Biochemist: What is the target, and what are we starting from?

Structural biologist: It is a bacterial protein containing a DUF4406 domain, and the sequence shown may be only one domain of it. The binder is a 64-residue minibinder. Everything here, structures and outcomes alike, is computed; no assay has tested any of it.

Biochemist: Here are the two chains.
Target: MSKPVVYIASPYTKGDVAMNTHFQCKTFDTLLTDGKVWPIAPLWSHFQHTVFPRPYADWIAYDQALLPLYDACLRLTAHLPQVGYTQTESSGADGEVETFKRLGKPVFYSVEELYRWVDSRNAG
Starting binder: GRVTIRTKLIVPQGSTIEYEQFVNEDDDSEDAVLRRRISYSFLGFLRSIARAFGIRMFVTRTKQ

The predicted pose of the binder on its target:
């Protein structure tokens, strides 16, 4: 089986944006380094919005239109225990999870769960 | 003490973006130092973007 493309859904604006961004970048780097999946994260849309902002509804429509291209969702709490930071709540991430469920695509809540699924796909 | 850093970005068409960051500036513990490093790196990234693209950036620091 080819490597699945896995969308990382985690907080961005709610809570501490710097900790949330660092967590998402760290997760991306871990997944890329481990080499079991192709990670994708919504960081480009956030960067693009900073430079050329548009109504939030436009980003929802754009991000939602792209979700069918991905194989699975990794929904994470932004957790940086080294600095005592935890942020679970994210309406954006929760909305993305609902879309993956509607598409009949798997959602995982930990990297360990994701990797078990990847290993089972490769074995079968 | 504990400080909230609020950043407001105003793009040329008047749209605004607001971010929050939370640090403890007087705490010398390892976790507080790391948190400040991450927070200030992100703030530096925002300043670089604002400079490159003509975005007005306002930073407010409010103690707890």
């Amino acid at each position: 089986m080819s490597k699945p493309v896995v969308y990382i859904a985690s907080p961005y604006t709610k809570g501490d944006v710097a900790m949330n961004t660092h967590f998402q970048c760290k997760t991306f780097d871990t997944l890329l380094t481990d080499g079991k999946v192709w990670p994708i994260a919504p960081l480009w849309s956030h960067f693009q919005h900073t430079v050329f902002p548009r109504p939030y509804a436009d980003w929802i429509a754009y991000d939602q239109a792209l979700l069918p291209l991905y194989d699975a969702c990794l929904r994470l709490t932004a957790h940086l225990p080294q600095v005592g930071y935890t942020q679970t709540e994210s309406s954006g991430a929760d909305g993305e999870v609902e879309t993956f469920k509607r598409l009949g695509k798997p959602v995982f809540y930990s990297v360990e769960e994701l990797y078990r699924w990847v290993d089972s796909r490769n074995a079968g | 003490g504990r400080v909230t850093i609020r950043t407001k970005l105003i793009v040329p068409q008047g749209s605004t973006i607001e971010y929050e960051q939370f640090v403890n500036e007087d705490d010398d513990s390892e976790d507080a130092v790391l948190r400040r490093r991450i927070s200030y790196s992100f703030l530096g990234f925002l300043r670089s973007i604002a400079r490159a693209f003509g975005i007005r950036m306002f930073v407010t620091r409010t103690k707890q």
What does the site look like?

Structural biologist: It mixes greasy and polar surface. The target offers V17, A18, M19 and H22 on one helical stretch, F47, H49, T50 and V51 on another, and P53 just beyond. Loop residues Y12, G15, D16, Q82 and V83 complete it, with D16 supplying negative charge. The binder meets this with two strands and a helix. In the starting model, binder R35 forms a salt bridge with target D16, and binder E20 pairs backbone to backbone with target V17.

Biochemist: The first design combines F22T and R35K. On strand 2, F22 touches G15 and D16 and makes a backbone H-bond to D16. On the helix, R35 has its D16 salt bridge and also touches M19, V83 and Y85. Would you expect these edits to destabilise the complex?

Structural biologist: Yes, the complex is predicted to be plainly less stable, so the start remains the incumbent. T22 keeps the backbone H-bond but loses the side-chain contacts. K35 still reaches M19 and V83, without the salt bridge or Y85. The E20 backbone pairing with V17 goes too. The likely reason is lost contact area and a lost charge pair, though the two edits can't be separated.

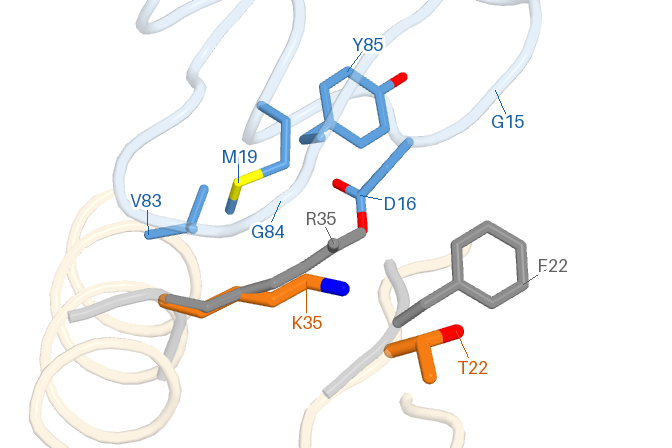
F22T and R35K near target D16, M19, V83 and Y85, with the old side chains in gray, the new ones in orange and the target's residues in blue. Only one of the repeated predictions is pictured each time, with dashes for its possible hydrogen bonds; the discussion ignores those that don't recur across predictions.

Biochemist: Next, V11L with Q13N. V11, on strand 1, touches P53; Q13, in the following loop, has no steady target contact. Is the effect on affinity positive, negative or null?

Structural biologist: Positive, by a plain margin in the prediction, so both edits carry forward. L11 now reaches T50 as well as P53, and N13 touches P53. Contacts shift nearby: P12, F53 and I55 gain some, while I17 loses H49 and T50, and Y19 loses its H-bond to T50. Leucine's extra length probably helps cover this patch, but N13 may share the credit.

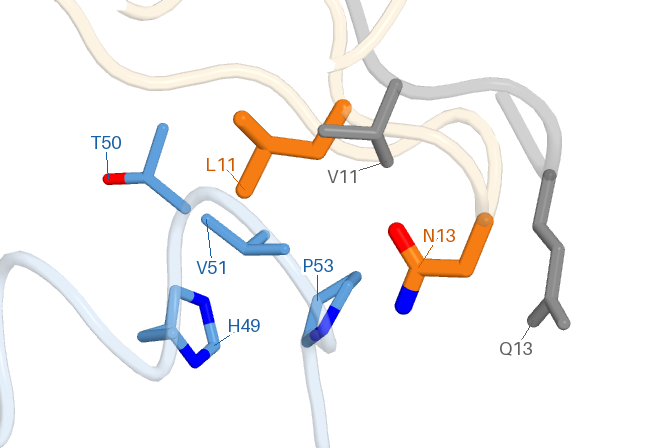
V11L and Q13N beside target H49, T50, V51 and P53.

Biochemist: Now D31F and R35M, both on the helix. D31 only grazes Q82 and V83. R35 has the D16 salt bridge, contacts with M19, V83 and Y85, and a side-chain H-bond to the backbone of V83. Would this variant hurt the binder's grip?

Structural biologist: Yes, the model expects much weaker binding, and the incumbent stands. F31 sits more firmly against Q82 and V83, and M35 keeps M19 and V83. But methionine has no charge to offer D16, which is a plausible reason for the loss. F31 could also contribute.

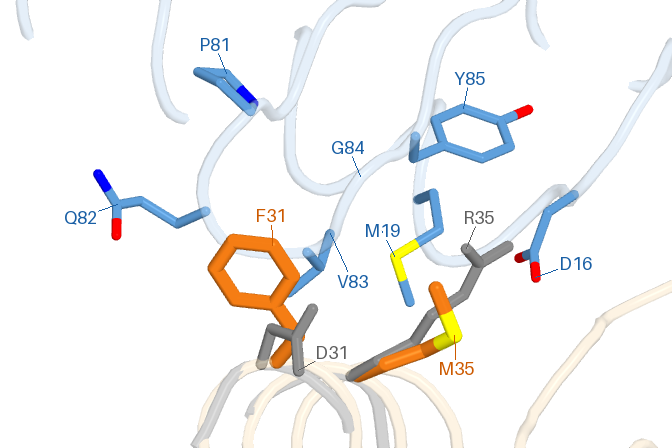
D31F and R35M near target D16, M19, Q82, V83 and Y85.

Biochemist: The next design pairs F22N with F42L. F22 touches D16 and holds it by a backbone H-bond; F42, on the helix, covers V17, A18 and T21. Does it show enhanced affinity over the incumbent?

Structural biologist: No, predicted affinity is far lower, and the incumbent is unchanged. N22 has only a slight contact with D16 and no H-bond to it. L42 keeps V17 and A18 but loses T21. Two aromatic side chains have become smaller, so reduced coverage is the likely cause, with no way to apportion it.

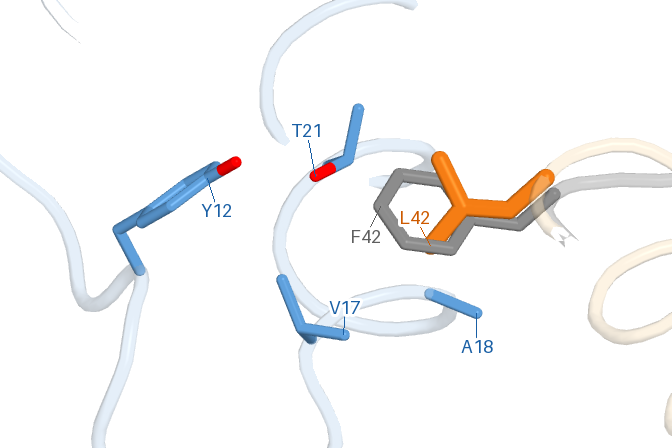
F42L facing target Y12, V17, A18 and T21.

Biochemist: Then E20W and I38M. E20, on strand 2, pairs with V17 through its backbone, and I38, on the helix, touches M19 and H22. Is complex formation favoured or disfavoured?

Structural biologist: Strongly disfavoured, according to the prediction; neither edit is kept. Oddly, every listed contact survives: W20 still pairs with V17, and M38 still touches M19 and H22. The contacts don't explain the drop. Tryptophan's bulk or methionine's floppier chain might be at fault, but that is a guess.

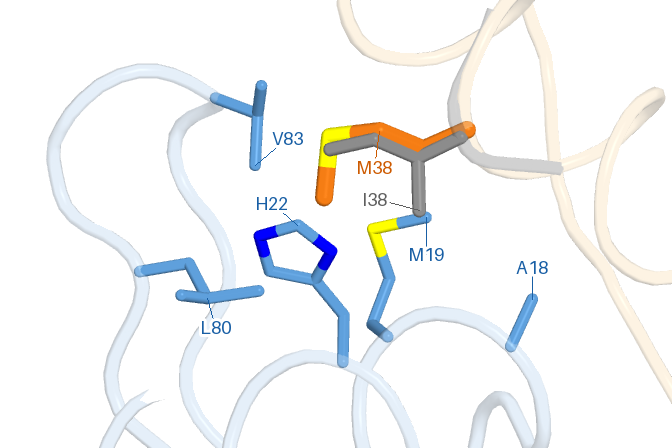
I38M beside target A18, M19 and H22.

Biochemist: Next are N13F and Q21R. N13 touches P53, while Q21, on strand 2, touches D16 and A18. Would you expect the pair to destabilise the complex?

Structural biologist: Yes, severely, in the computed ranking, so the incumbent holds. The model gives no reliable placement for this variant, which means new contacts can't be read. Both replacements are much bulkier, and crowding is one possible explanation.

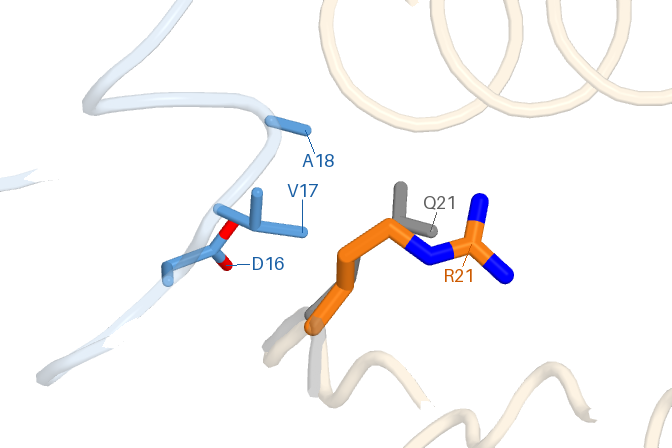
Q21R near target D16, V17 and A18.

Biochemist: Now R35F with I55M. R35 has its salt bridge to D16, its H-bond to the V83 backbone and its contacts with M19, V83 and Y85. I55, in a loop, touches T50. Is the effect on affinity positive, negative or null?

Structural biologist: Negative, and large, as predicted; the incumbent remains. Again the model can't place the complex dependably, so there are no new contacts to interpret. Phenylalanine can't replace arginine's charge opposite D16, which may matter, but I55M is an untested share of the result.

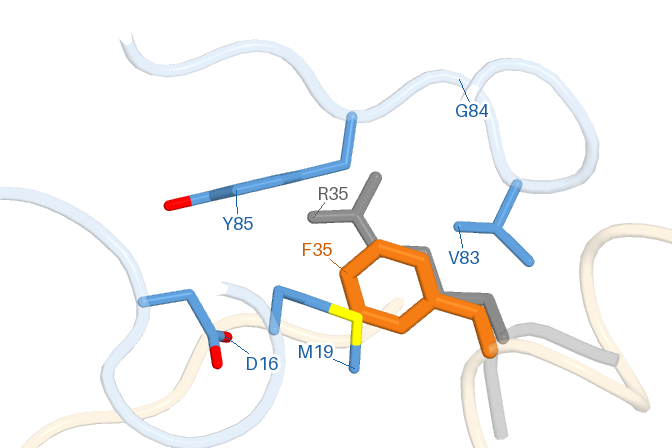
R35F near target D16, M19, V83 and Y85.

Biochemist: The following design has F42Y and F53Y, both on the helix. F42 covers V17, A18 and T21; F53 touches F47 and V51. Would it hurt the binder's grip?

Structural biologist: No, binding is predicted to improve plainly, and both edits join the incumbent. Y42 keeps all three contacts and adds an H-bond to target Y12. Y53 keeps V51 but loses F47. Tyrosine preserves the aromatic ring while adding a polar group, which may suit this mixed surface. Which edit matters more is open.

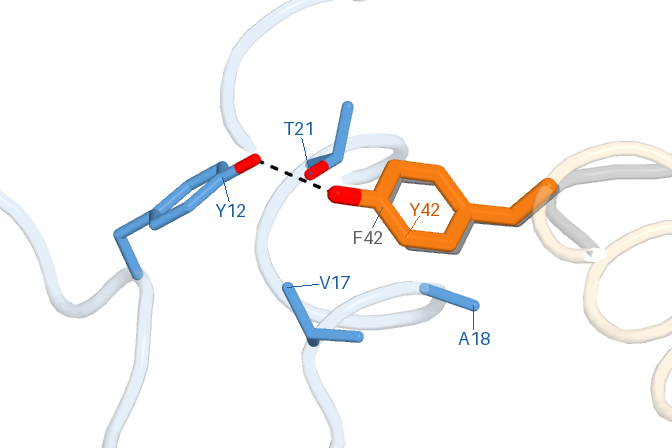
F42Y with target Y12, V17, A18 and T21.

Biochemist: Next come Y19F and S39Y. Y19, on strand 2, touches Y12, T13 and V17. S39, on the helix, only skims D16, A18 and M19. Is affinity enhanced over the incumbent?

Structural biologist: No, it is much diminished in the prediction, and the incumbent stays. Y39 gains firm contacts and an H-bond to D16, but F19 retains only a faint touch on V17. The E20 backbone pairing disappears, as do Q21's contacts with D16 and A18. The larger Y39 may displace strand 2, so its own gains don't pay for what is lost.

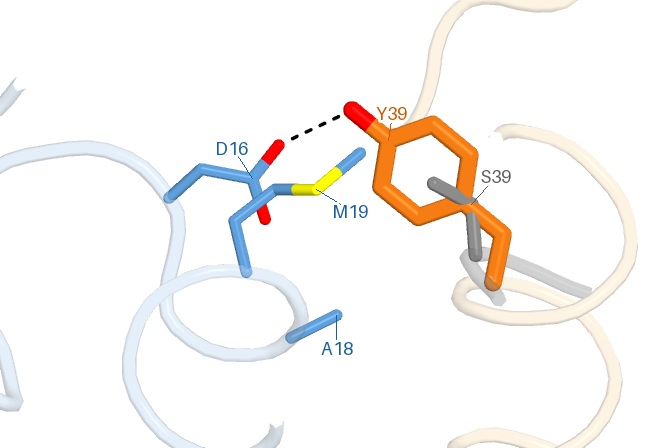
S39Y near target D16, A18 and M19.

Biochemist: Then L34Y and I55T. L34, on the helix, touches Q82 and V83, and I55 touches T50. Is complex formation favoured or disfavoured?

Structural biologist: Disfavoured, by a plain predicted margin, so neither edit stays. Y34 makes an H-bond to H22 but gives up Q82 and V83; T55 has only a weak contact with T50. D31 and F45 pick up contacts elsewhere. Losing greasy contact at both positions probably outweighs the new H-bond.

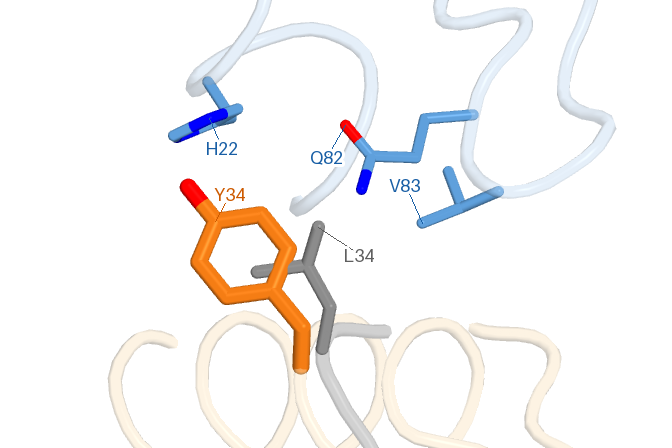
L34Y near target H22, Q82 and V83.

Biochemist: The next pair is P12L and D31A. P12, in the loop after strand 1, touches P53. D31 lies at the edge, near Q82 and V83. Would you expect them to destabilise the complex?

Structural biologist: No, the complex is predicted to be plainly more stable, and both edits carry forward. Yet L12 makes only light contact with V51 and P53, and A31 is as marginal as D31 was. The contacts don't account for the gain. Removing a charge that had no partner on the target may help, but L12 could equally be responsible.

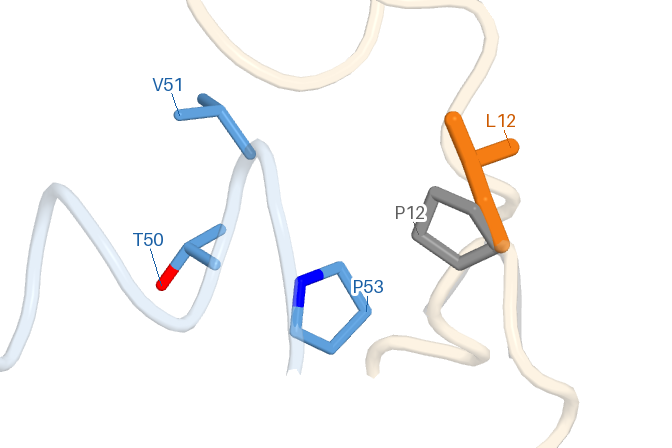
P12L near target T50, V51 and P53.

Biochemist: Now N13S with I38T. N13 touches P53; I38 touches M19 and H22. Is the effect on affinity positive, negative or null?

Structural biologist: Negative, with a large predicted drop, and the incumbent is retained. S13 still meets P53, and T38 still meets M19 and H22, so the contact list is silent on the cause. Threonine is more polar than isoleucine, which may suit M19 less well.

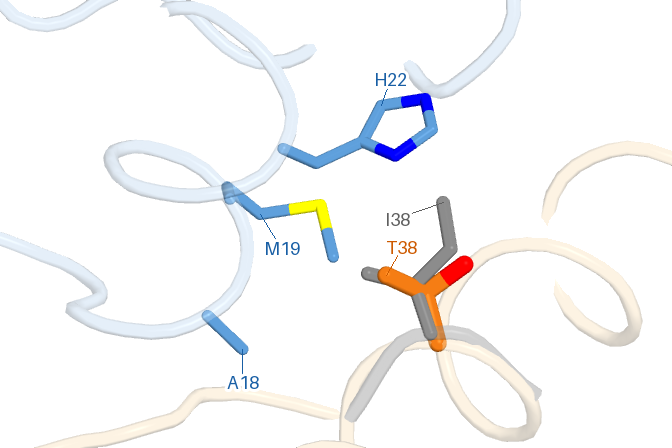
I38T beside target A18, M19 and H22.

Biochemist: Q21R returns, this time with I38V. Q21 now touches D16, V17 and A18, and I38 touches M19 and H22. Would this hurt the binder's grip?

Structural biologist: Yes, much weaker binding is predicted; the incumbent is unaltered. Both new residues keep the old contacts. One might expect arginine to benefit from nearby D16, but no salt bridge appears. Valine is a little smaller than isoleucine, which could loosen the fit, but the contacts themselves show no clear reason.

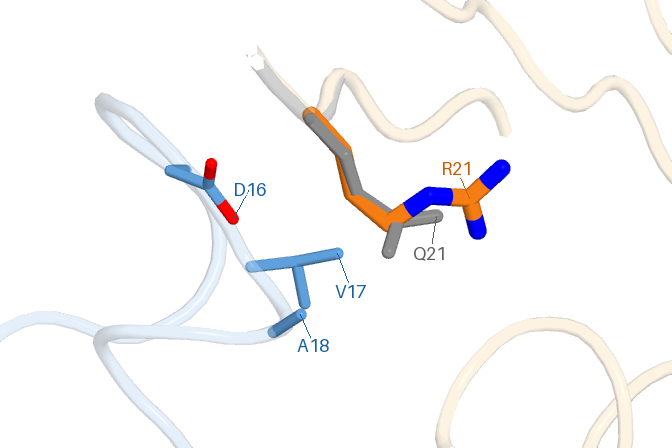
Q21R near target D16, V17 and A18.

Biochemist: Next, R35K and Y42F. R35 has the D16 salt bridge and touches M19, V83 and Y85. Y42 covers V17, A18 and T21 and H-bonds to Y12. Is affinity enhanced?

Structural biologist: No, it is predicted to be comparable, so the incumbent stays as it is. K35 keeps M19 and V83 but not the salt bridge, and F42 loses only the H-bond. Lysine's positive charge and phenylalanine's ring may preserve enough of the originals. It also suggests that the Y12 H-bond is not essential.

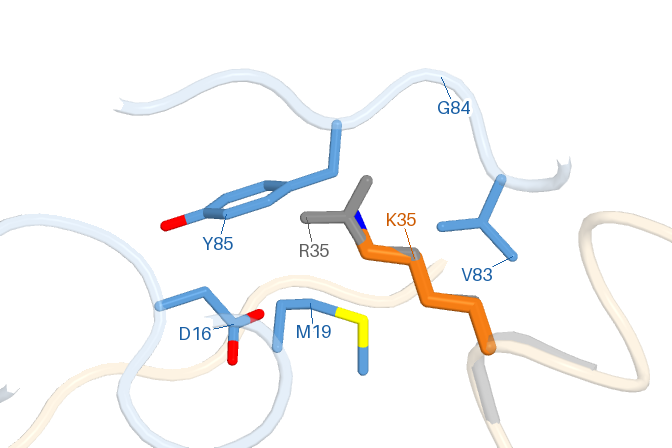
R35K near target D16, M19, V83 and Y85.

Biochemist: Then two neighbours on strand 2, Q21L and F22L. Q21 touches D16, V17 and A18; F22 touches D16 and makes its backbone H-bond there. Is complex formation favoured or disfavoured?

Structural biologist: Disfavoured, plainly, in the model's ranking, and the incumbent survives. L21 keeps only A18. L22 keeps the backbone H-bond but not the side-chain contact. E20's pairing with V17 is lost as well. Leucine offers D16 no polar partner, a likely part of the problem.

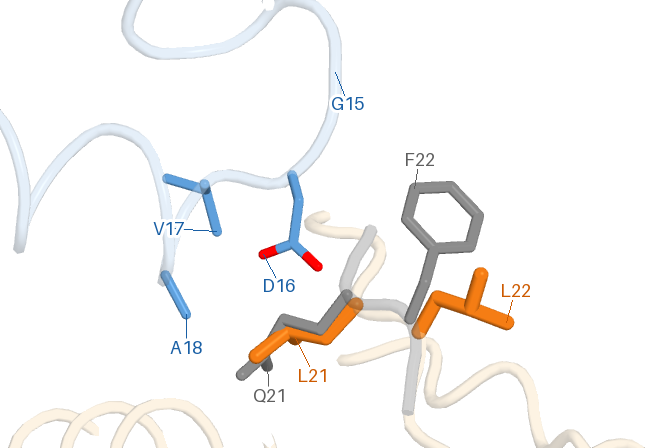
Q21L and F22L near target G15, D16, V17 and A18.

Biochemist: Now L12F and Y42W. L12 lightly touches V51 and P53, and Y42 has its H-bond to Y12 and contacts with V17, A18 and T21. Would you expect destabilisation?

Structural biologist: No, predicted stability stays about the same, and the incumbent is kept. F12 makes firmer contact with P53. W42 keeps its three neighbours and exchanges the Y12 H-bond for one to T21. A large aromatic ring evidently fits at 42 in the model, which would explain the small effect.

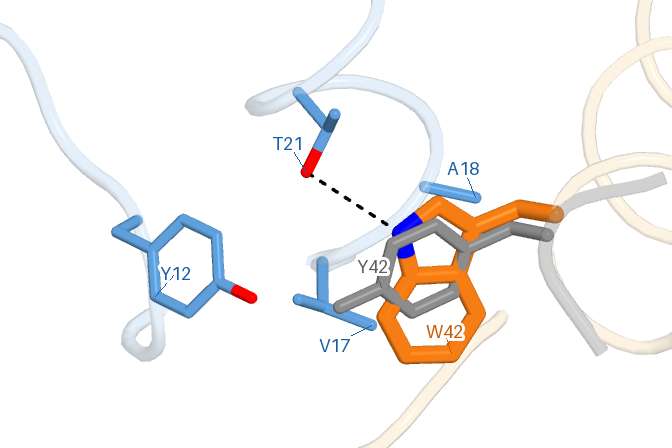
Y42W with target Y12, V17, A18 and T21.

Biochemist: Next, L11K with I49V. L11 touches T50 and P53; I49, on the helix, touches F47. Is the effect positive, negative or null?

Structural biologist: Negative, and large, by prediction, so neither edit is adopted. K11 gains H-bonds to H49's side chain and backbone and keeps P53, but loses T50. V49 still touches F47. N13 loses P53. Placing a charge where a greasy side chain sat is probably costly, even with new H-bonds.

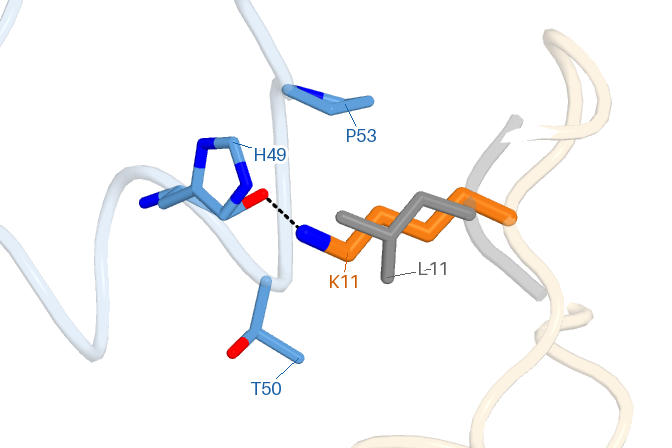
L11K near target H49, T50 and P53.

Biochemist: Then L9W and E20R. L9, on strand 1, barely reaches T50, and E20 pairs with V17 through its backbone. Would these edits hurt the grip?

Structural biologist: Yes, predicted binding is far weaker, and the incumbent remains. W9 contacts T50 more fully, and R20 keeps the backbone pairing. Y19 loses T13, and Q21 loses V17. Those small losses hardly explain so large a fall; reversing the charge at 20 may contribute.

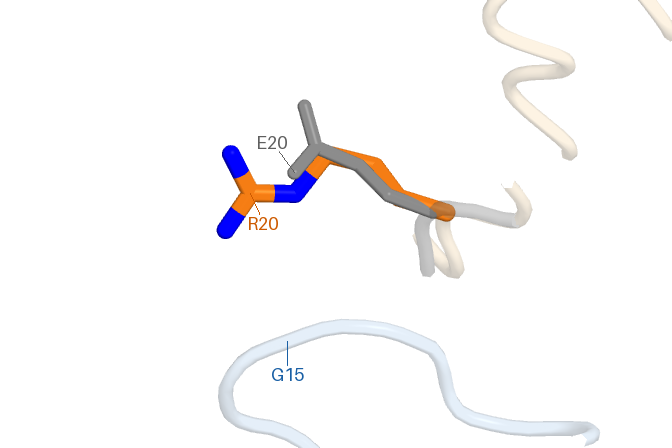
E20R near target G15.

Biochemist: And L12M with F22P? L12 grazes V51 and P53, while F22 has its D16 contact and backbone H-bond. Is affinity enhanced over the incumbent?

Structural biologist: No, it is greatly diminished in the prediction, so the incumbent is unchanged. M12 behaves like L12. P22 still touches D16, but the backbone H-bond is gone, and R35 loses Y85. Proline is a poor fit for backbone pairing in a strand, the likeliest reason here.

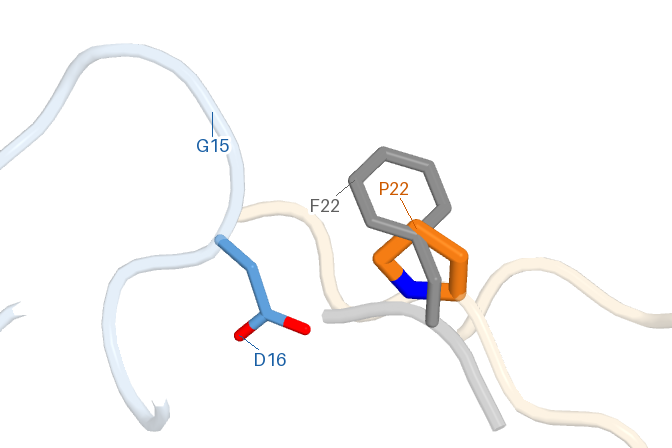
F22P near target G15 and D16.

Biochemist: That was the last edit. Where does the binder end up?

Structural biologist: The incumbent is now the overall best. It carries V11L, P12L, Q13N, D31A, F42Y and F53Y, and is predicted to be far better than the start, with a confidently modelled interface.
Final binder: GRVTIRTKLILLNGSTIEYEQFVNEDDDSEAAVLRRRISYSYLGFLRSIARAYGIRMFVTRTKQ

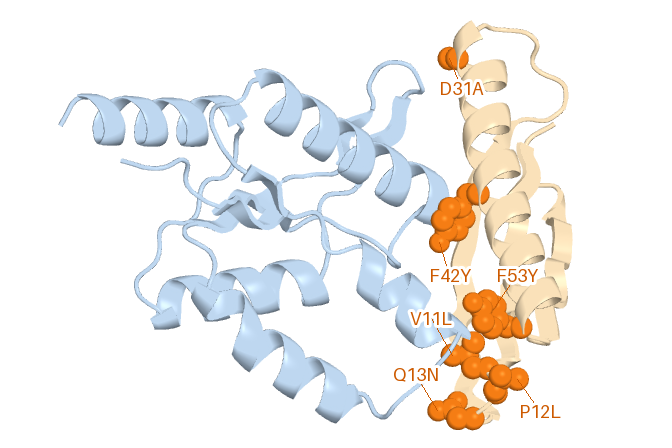
The whole final complex, with the target in pale blue, the binder in pale orange and the side chains that differ from the start as orange spheres.

Biochemist: So what does this target want from a binder?

Structural biologist: The predictions favor these choices, with the caution that edits always came in pairs.

On strand 2, keep the backbone pairing with target V17 and D16. At 22, phenylalanine outlasts threonine, asparagine, leucine and proline; avoid proline above all. Keep glutamine at 21, since arginine and leucine both accompany losses, and glutamate at 20, where tryptophan and arginine do the same. Y19 also looks worth keeping.

On the helix, position 35 wants positive charge facing D16. Arginine is the safe choice and lysine may serve, whereas methionine and phenylalanine come with large losses. Position 42 wants a big aromatic: phenylalanine, tyrosine and tryptophan all look workable, leucine doubtful. Keep isoleucine at 38, because methionine, threonine and valine all appear in much weaker designs, and keep leucine at 34 against V83.

Around T50 and P53, use a greasy side chain at 11, not lysine, and a small polar asparagine at 13. Position 12 is more forgiving, and alanine is acceptable at 31.

Finally, don't judge by contacts alone. Several edits keep or even gain contacts and still rank far worse.